Mutating a minibinder against a Fis family transcriptional regulator

The target is a Fis family transcriptional regulator from Gammaproteobacteria, possibly a single domain of it.

Target sequence: MKKTDKKHEKAIITALTKVCDQAMETFEGFQWLTHQVDFNDISRSIKVTCVFETRAQVSHFIGSPTGGEKRKEMSRLIQSELKPLGIQLQDSFKQIKFDSEEACLEEHQGKWNHRLGNL

Starting binder, 90 residues: QDLFYLVREISRELIENAGGSKEEREALFRLMIRALDGDPEALEEAVRAQIAAGVSPEMAEDFRREVLKAKDYDKAAGDYMLRKAIKELQ

Co-folded model of the target and the binder:
Amino acid sequence: MKKTDKKHEKAIITALTKVCDQAMETFEGFQWLTHQVDFNDISRSIKVTCVFETRAQVSHFIGSPTGGEKRKEMSRLIQSELKPLGIQLQDSFKQIKFDSEEACLEEHQGKWNHRLGNL
Amino acid sequence: QDLFYLVREISRELIENAGGSKEEREALFRLMIRALDGDPEALEEAVRAQIAAGVSPEMAEDFRREVLKAKDYDKAAGDYMLRKAIKELQ
Repeated sequence: MKKTDKKHEKAIITALTKVCDQAMETFEGFQWLTHQVDFNDISRSIKVTCVFETRAQVSHFIGSPTGGEKRKEMSRLIQSELKPLGIQLQDSFKQIKFDSEEACLEEHQGKWNHRLGNL
Repeated sequence: QDLFYLVREISRELIENAGGSKEEREALFRLMIRALDGDPEALEEAVRAQIAAGVSPEMAEDFRREVLKAKDYDKAAGDYMLRKAIKELQ
């Protein structure tokens, strides 16, 4: 990792930690989030995975086929914290994912590195 | 076990069962963050402090091994979890 990539990584972590803090207070079942990024093209490659406890909580959160009001609120929060870094998501629907500890446990034996994989 | 699992389990042990003050436990979480960022002295100090706080030596050695081989996205997940643990401790 280049020195400038390390600075960008820290800035992303700082920004998304604020999202994590707000989400824990705002959204029932929210547990944590993480990101993956290719520093050659941050805005196109960044993926944020928001993890809830249960599959049912994710289903409620994402709502109807057009997406729920809460899903839109989380997406706006993520984008608002990334925007000051010059990061503007190209396709927030694909770049912001919602997942659960329950699904990871059942499908990947709780191993998030296997479930998240590479970009 | 992967790095995220180890960070989660070590954090649980430090919140629930560790000796020492909350300030000492928070300092250890911050040492672990520095270790994830690639500071080799912080890694060695974090491993020693985990053992001193009651984390099993086996788990502490697994943490060392996984930090050294982890990819950037695993380290980011670990960092988010440690920052969450610091808030839970307070």

The target's site combines a helical face (Lys6, Lys10, Ile13, Thr17, Asp21), a strand from Gln31 to Gln36, and C-terminal residues including Trp112 and Asn113. All structures and binding outcomes here are computed, not measured. Each trial mutates the template, meaning the best binder so far.

1. Q: Is leucine in place of Tyr80, with lysine in place of Arg83, a downgrade? A: Yes, a large predicted one. In the template, these helix 5 residues share target Ile13. Arg83 also touches target Thr17, while Tyr80 lies against target Leu16, Leu33, Thr34 and His35, hydrogen-bonding to the last. The variant cannot be placed reliably, and this trial cannot apportion blame.

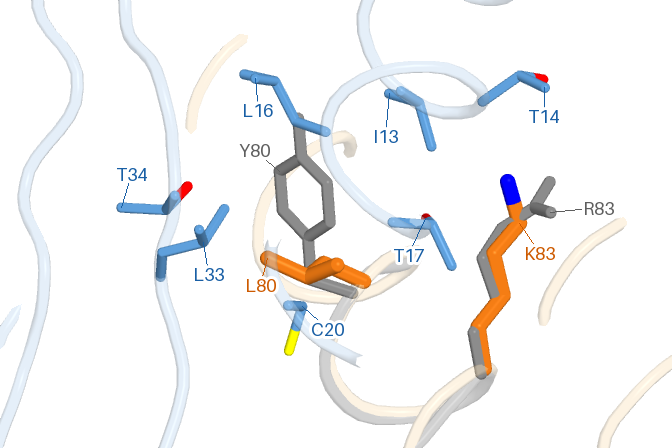
Leucine 80 and lysine 83 overlaid on the template's pose near target Ile13 and Thr17, with old side chains gray, new ones orange and target residues blue. Here and below, any dashes link polar atoms that lie close in one sampled model; the text goes by what most predictions agree on, which may be fewer bonds.

2. Q: True or false: lysine in place of Arg83, alone, changes binding very little. A: False; predicted binding deteriorates. Lysine keeps target Thr17 but loses Ile13, and binder Asp37 loses its backbone hydrogen bond to target Lys6. Since the charge is unchanged, arginine's reach and flat tip probably matter.

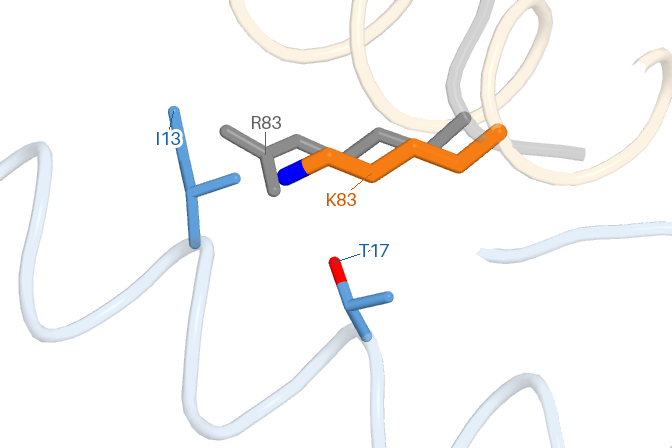
Lysine in place of Arg83, with target Ile13 and Thr17.

3. Q: Can leucine in place of Asp2 be regarded as beneficial? A: No, it is predicted to be highly detrimental. This loop aspartate rests against target Asn113, whereas the variant has no dependable pose. A small polar or acidic group may suit that neighbour better.

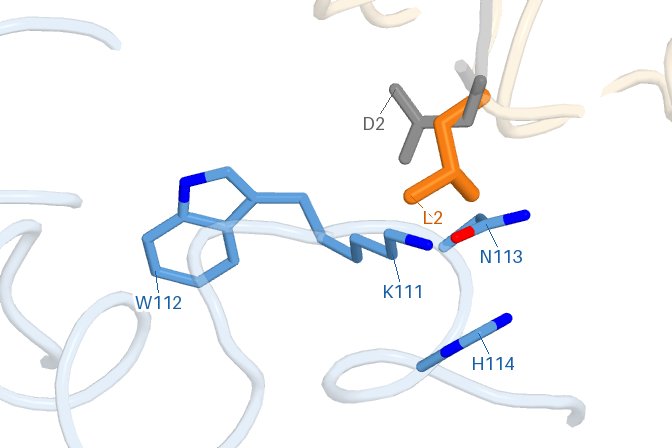
Leucine in place of Asp2, overlaid on the template's pose near target Trp112 and Asn113.

4. Q: Is binding better with tyrosine in place of Phe4 and leucine in place of Ala76, or not? A: Not; it is modelled as far worse. Phe4, in helix 1, meets target Trp32 and Trp112, but tyrosine finds no lasting partner. Ala76, in helix 5, grazes target Glu9, Ile13, Thr34 and His35; leucine only brushes Thr17. The binder shifts, losing target Met1, Lys6 and Gln36. Added bulk at either position could be responsible.

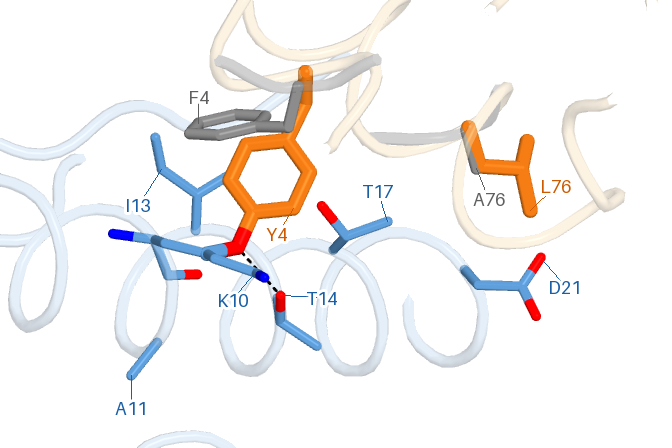
Leucine 76 and tyrosine 4, template overlaid, with target Ile13 and Thr17.

5. Q: Should phenylalanine in place of Tyr80 be considered a downgrade? A: Yes, a severe one by prediction. The ring remains, yet no trustworthy pose emerges. Only the hydroxyl is removed, suggesting that its hydrogen bond to target His35 helps anchor the binder.

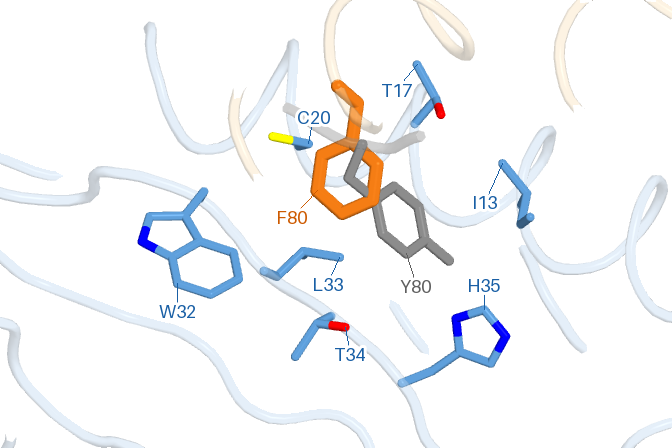
Phenylalanine in place of Tyr80, with target Ile13, Leu33 and His35.

6. Q: True or false: tryptophan in place of Tyr80 makes little difference. A: False; computed binding deteriorates sharply, and the pose is uncertain. Tryptophan can donate a hydrogen bond, but its larger ring probably cannot reproduce tyrosine's fit between the target's helix and strand.

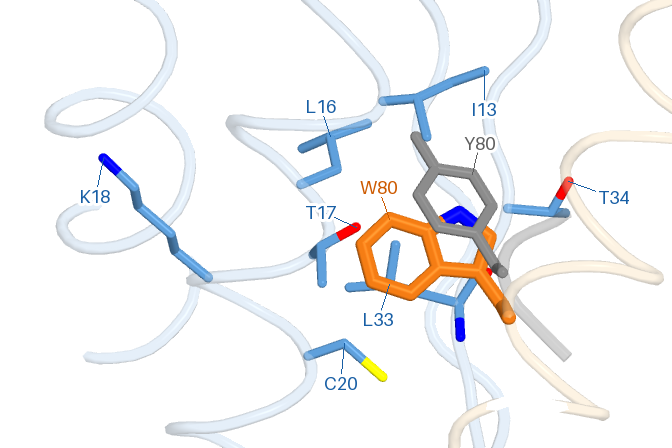
Tryptophan in place of Tyr80, with target Ile13, Leu16 and Leu33.

7. Q: Does phenylalanine in place of Asp2 benefit engagement of the target? A: No, the predicted harm is large. The contact with target Asn113 gives way to no reliable arrangement. As with leucine, losing the charge or adding a greasy group may be the cause.

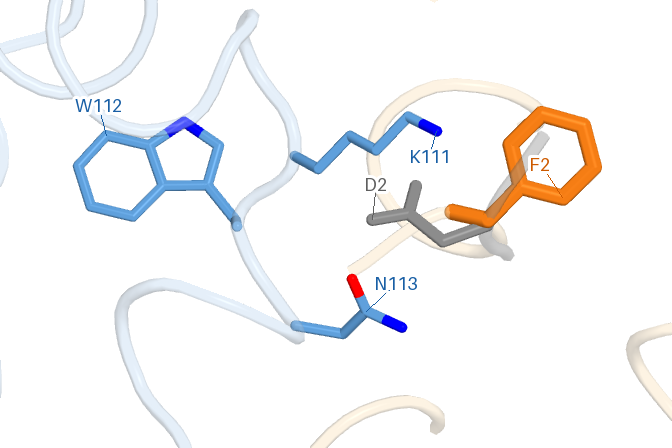
Phenylalanine in place of Asp2, overlaid on the template's pose near target Lys111 and Asn113.

8. Q: Is binding better with methionine in place of Ala76? A: No, it is expected to be much worse, with no convincing pose. Alanine's light contacts with the target's helix and strand may mark a tight gap with no room for a long side chain.

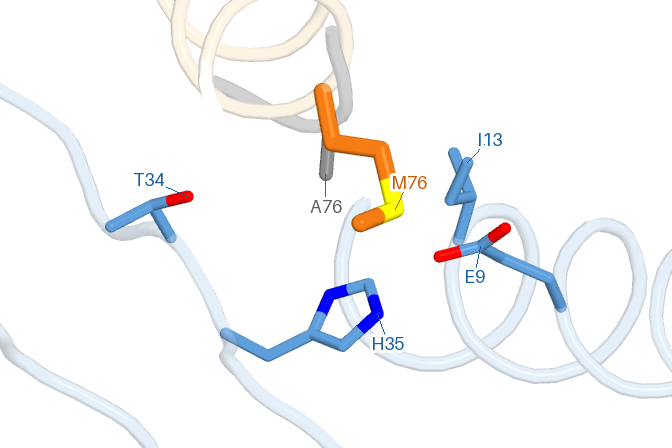
Methionine in place of Ala76, with target Glu9, Ile13, Thr34 and His35.

9. Q: Is leucine in place of Phe4 a downgrade? A: No, a predicted upgrade. Leucine still meets target Trp32 and Trp112, but the binder moves. Its Asp2 gains target Lys111 and a hydrogen bond to the Trp112 backbone, and its Tyr5 reaches target Gly110, while contacts with target Met1, Lys6 and Lys10 lapse. A smaller hydrophobic group may let this end settle better. Leu4 joins the template.

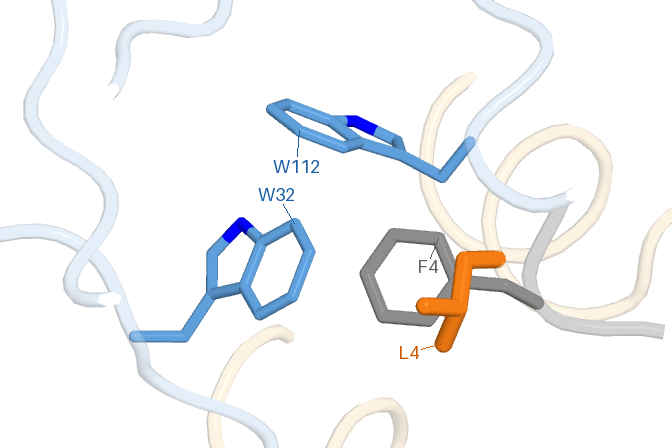
Leucine in place of Phe4, with target Trp32 and Trp112.

10. Q: True or false: tyrosine in place of Ala77, with valine in place of Met81, changes little. A: False; modelled binding falls steeply. Both original helix 5 residues lean on target Trp32, and the variant lacks a credible pose. Tyrosine may crowd the strand, or the shorter, branched valine may serve the helix poorly.

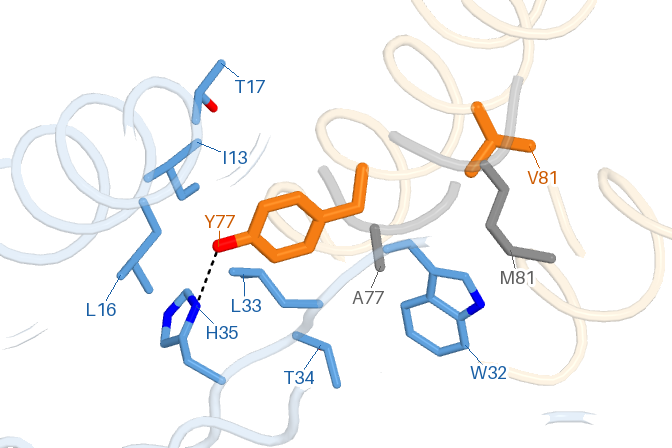
Tyrosine 77 and valine 81, with target Trp32 and Thr34.

11. Q: Can glutamate in place of Asp37 be called beneficial? A: No, it is computed to be very detrimental. Asp37, in helix 2, has no stable contact in this template, and glutamate forms a salt bridge with target Lys10. However, the binder shifts: its Asp2 loses hydrogen bonds to the target backbone at Trp112 and Asn113, and its Leu4 leaves target Trp32. These losses seem to outweigh the bridge and new contacts with target Ile13, Gly117 and Asn118.

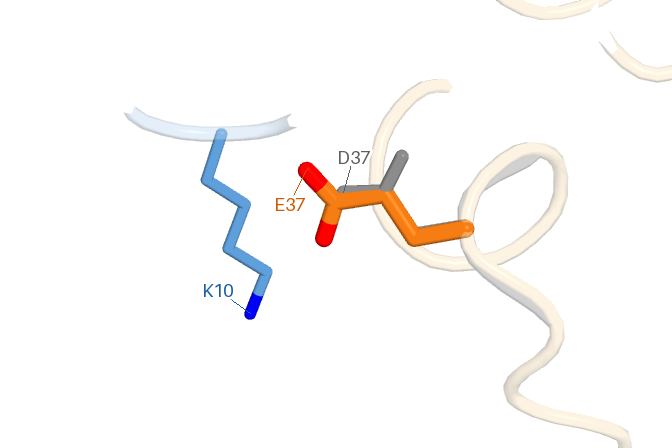
Glutamate in place of Asp37, template overlaid, with target Lys10.

12. Q: Is binding better with glutamine in place of both Asn17 and Tyr73, or not? A: Better, by prediction. Tyr73, in helix 5, touches target Glu9; glutamine instead hydrogen-bonds to target Gln36 and the Gly117 backbone. In the shifted pose, binder Asp37 regains target Lys6 and Lys10, and binder Lys71 bonds to target Asn118, though binder Asp2 loses contacts. Loop position 17 has no persistent partner either way, so Gln73 is the likelier contributor, but neither is tested alone. Both join the template.

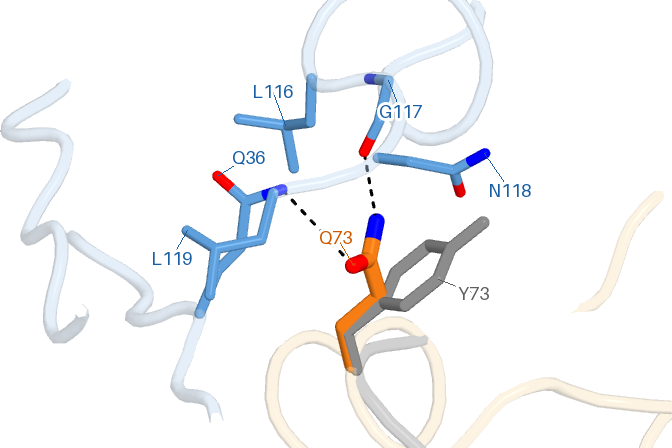
Glutamine in place of Tyr73, template overlaid, with target Gln36 and Gly117.

13. Q: Should methionine in place of Asp37 count as a downgrade? A: Yes, a large one in the model. It trades the backbone hydrogen bond to target Lys6 and the salt bridge with Lys10 for contact with Ile13. The binder moves, losing bonds to target Gly117 and Asn118. Nonpolar packing appears a poor substitute here.

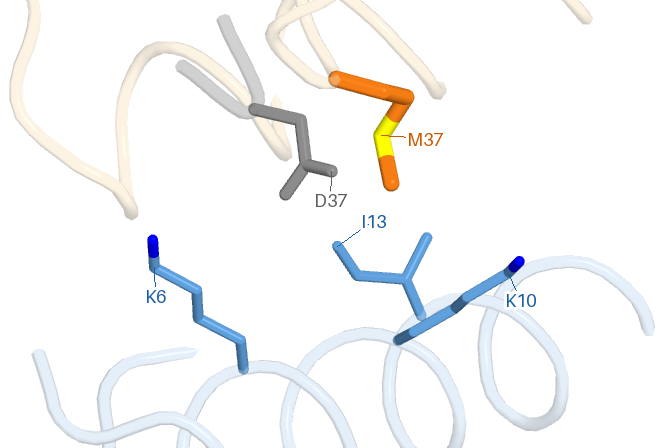
Methionine in place of Asp37, with target Lys6, Lys10 and Ile13.

14. Q: True or false: lysine in place of Arg8, with arginine in place of Ala76, matters little. A: False; predicted binding is far worse. Helix 1 loses the salt bridge from Arg8 to target Glu101, neither new residue holds a contact, and bonds to target Asn118 and Gln31 disappear. Lysine's shorter reach or bulk at position 76 could explain this.

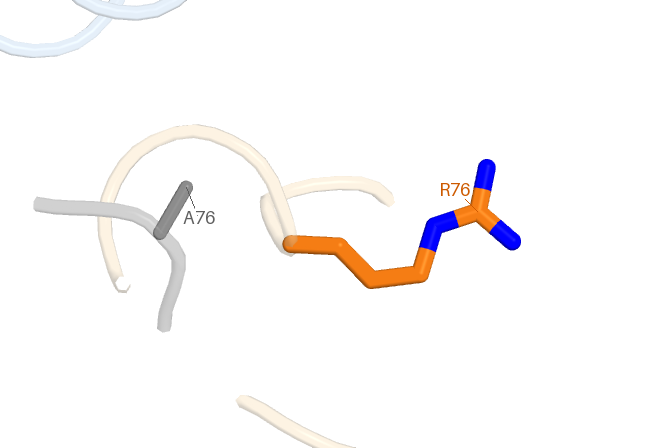
Arginine in place of Ala76, template overlaid, with no target residue near enough to draw.

15. Q: Is leucine in place of Asp37 beneficial? A: No, it is expected to do great harm, and no clear pose is found. Leucine resembles aspartate in shape but cannot pair with the charge of target Lys10, which may explain the loss.

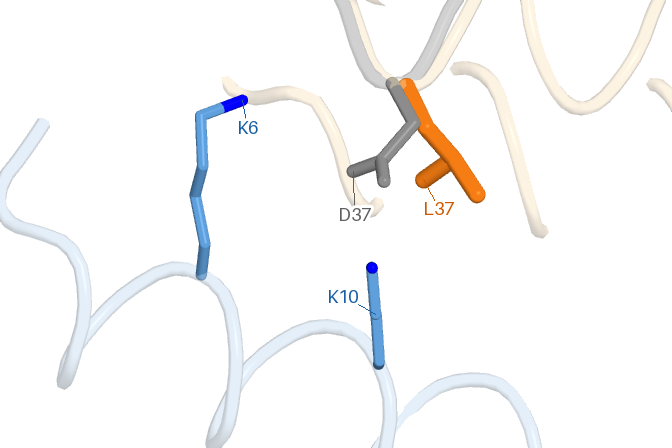
Leucine in place of Asp37, overlaid on the template's pose near target Lys6 and Lys10.

16. Q: Is binding better with glutamate in place of Asp37 and alanine in place of Gln73? A: Not better; the prediction is about unchanged. Glutamate holds neither target lysine, and alanine exchanges glutamine's hydrogen bonds for contact with target His35. The repositioned binder loses further contacts, but its N-terminal end gains others with target Trp32, Lys111 and Asn113, perhaps compensating. The template stays.

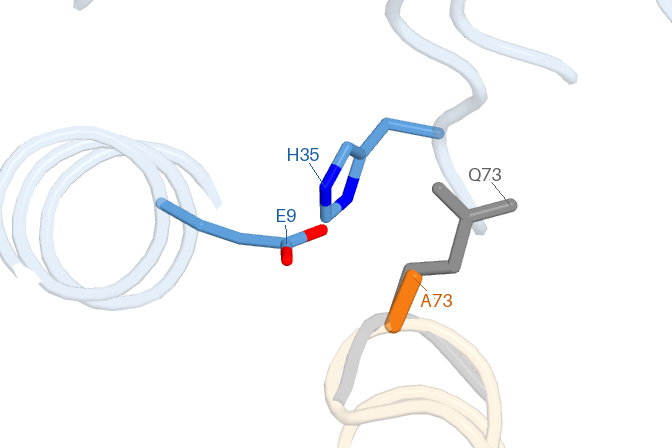
Alanine in place of Gln73, template overlaid, with target Glu9 and His35.

17. Q: Is asparagine in place of Tyr80, with arginine in place of Lys87, a downgrade? A: Yes, a steep predicted one. Tyrosine's broad packing shrinks to a contact with target Cys20. Further along helix 5, arginine meets target Met24, abandoning lysine's salt bridge with target Asp21. The pose shifts, and either loss could be to blame.

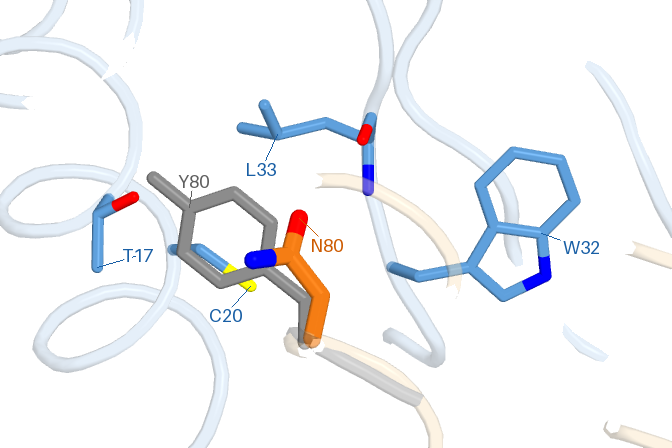
Asparagine in place of Tyr80, template overlaid, with target Cys20 and Leu33.

18. Q: True or false: arginine in place of Tyr80 changes binding very little. A: False; computed binding deteriorates greatly. Arginine touches target Cys20 and hydrogen-bonds to the Leu33 backbone, but loses tyrosine's packing and its bond to target His35. The displaced binder also loses target Met1, Lys6 and Lys10. A charged group probably suits this largely nonpolar patch poorly.

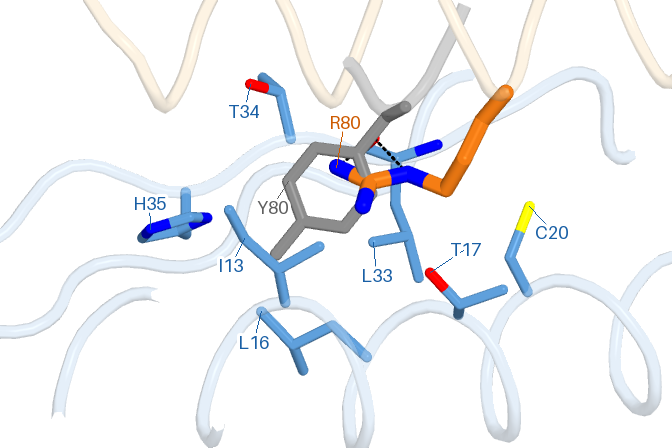
Arginine in place of Tyr80, with target Cys20, Leu33 and His35.

The best design comes from trial 12, with leucine in place of Phe4 and glutamine in place of Asn17 and Tyr73. It is predicted to bind far better than the start, through a confidently modelled interface.

Final sequence: QDLLYLVREISRELIEQAGGSKEEREALFRLMIRALDGDPEALEEAVRAQIAAGVSPEMAEDFRREVLKAKDQDKAAGDYMLRKAIKELQ

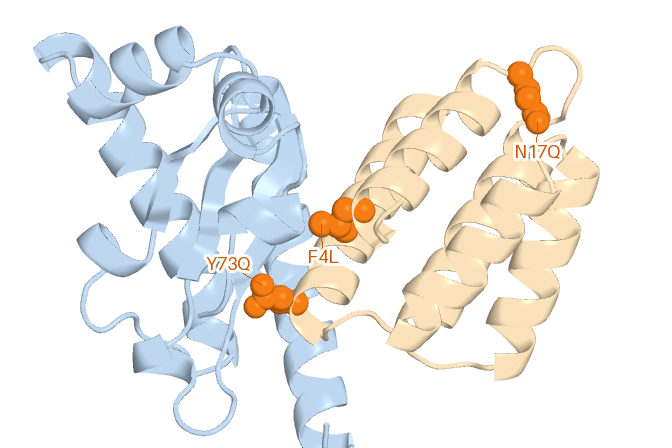
The final complex, with the target pale blue, the binder pale orange and side chains that differ from the start as orange spheres.

The predictions favor an interface carried by binder helix 5. Position 80 calls for tyrosine, with both its ring and its hydrogen bond to target His35, and arginine beats lysine at 83. Alanine is preferred at 76. Paired mutations give weaker support for Ala77 and Met81 against target Trp32, Lys87 against target Asp21, and a hydrogen-bonding glutamine at 73.

Elsewhere on the binder, they favor leucine at 4 beside target Trp112, aspartate at 2 beside target Asn113, aspartate at 37 beside target Lys10, and possibly arginine at 8 for target Glu101. They argue against replacing Tyr80, enlarging Ala76, or putting hydrophobic residues at 2 or 37.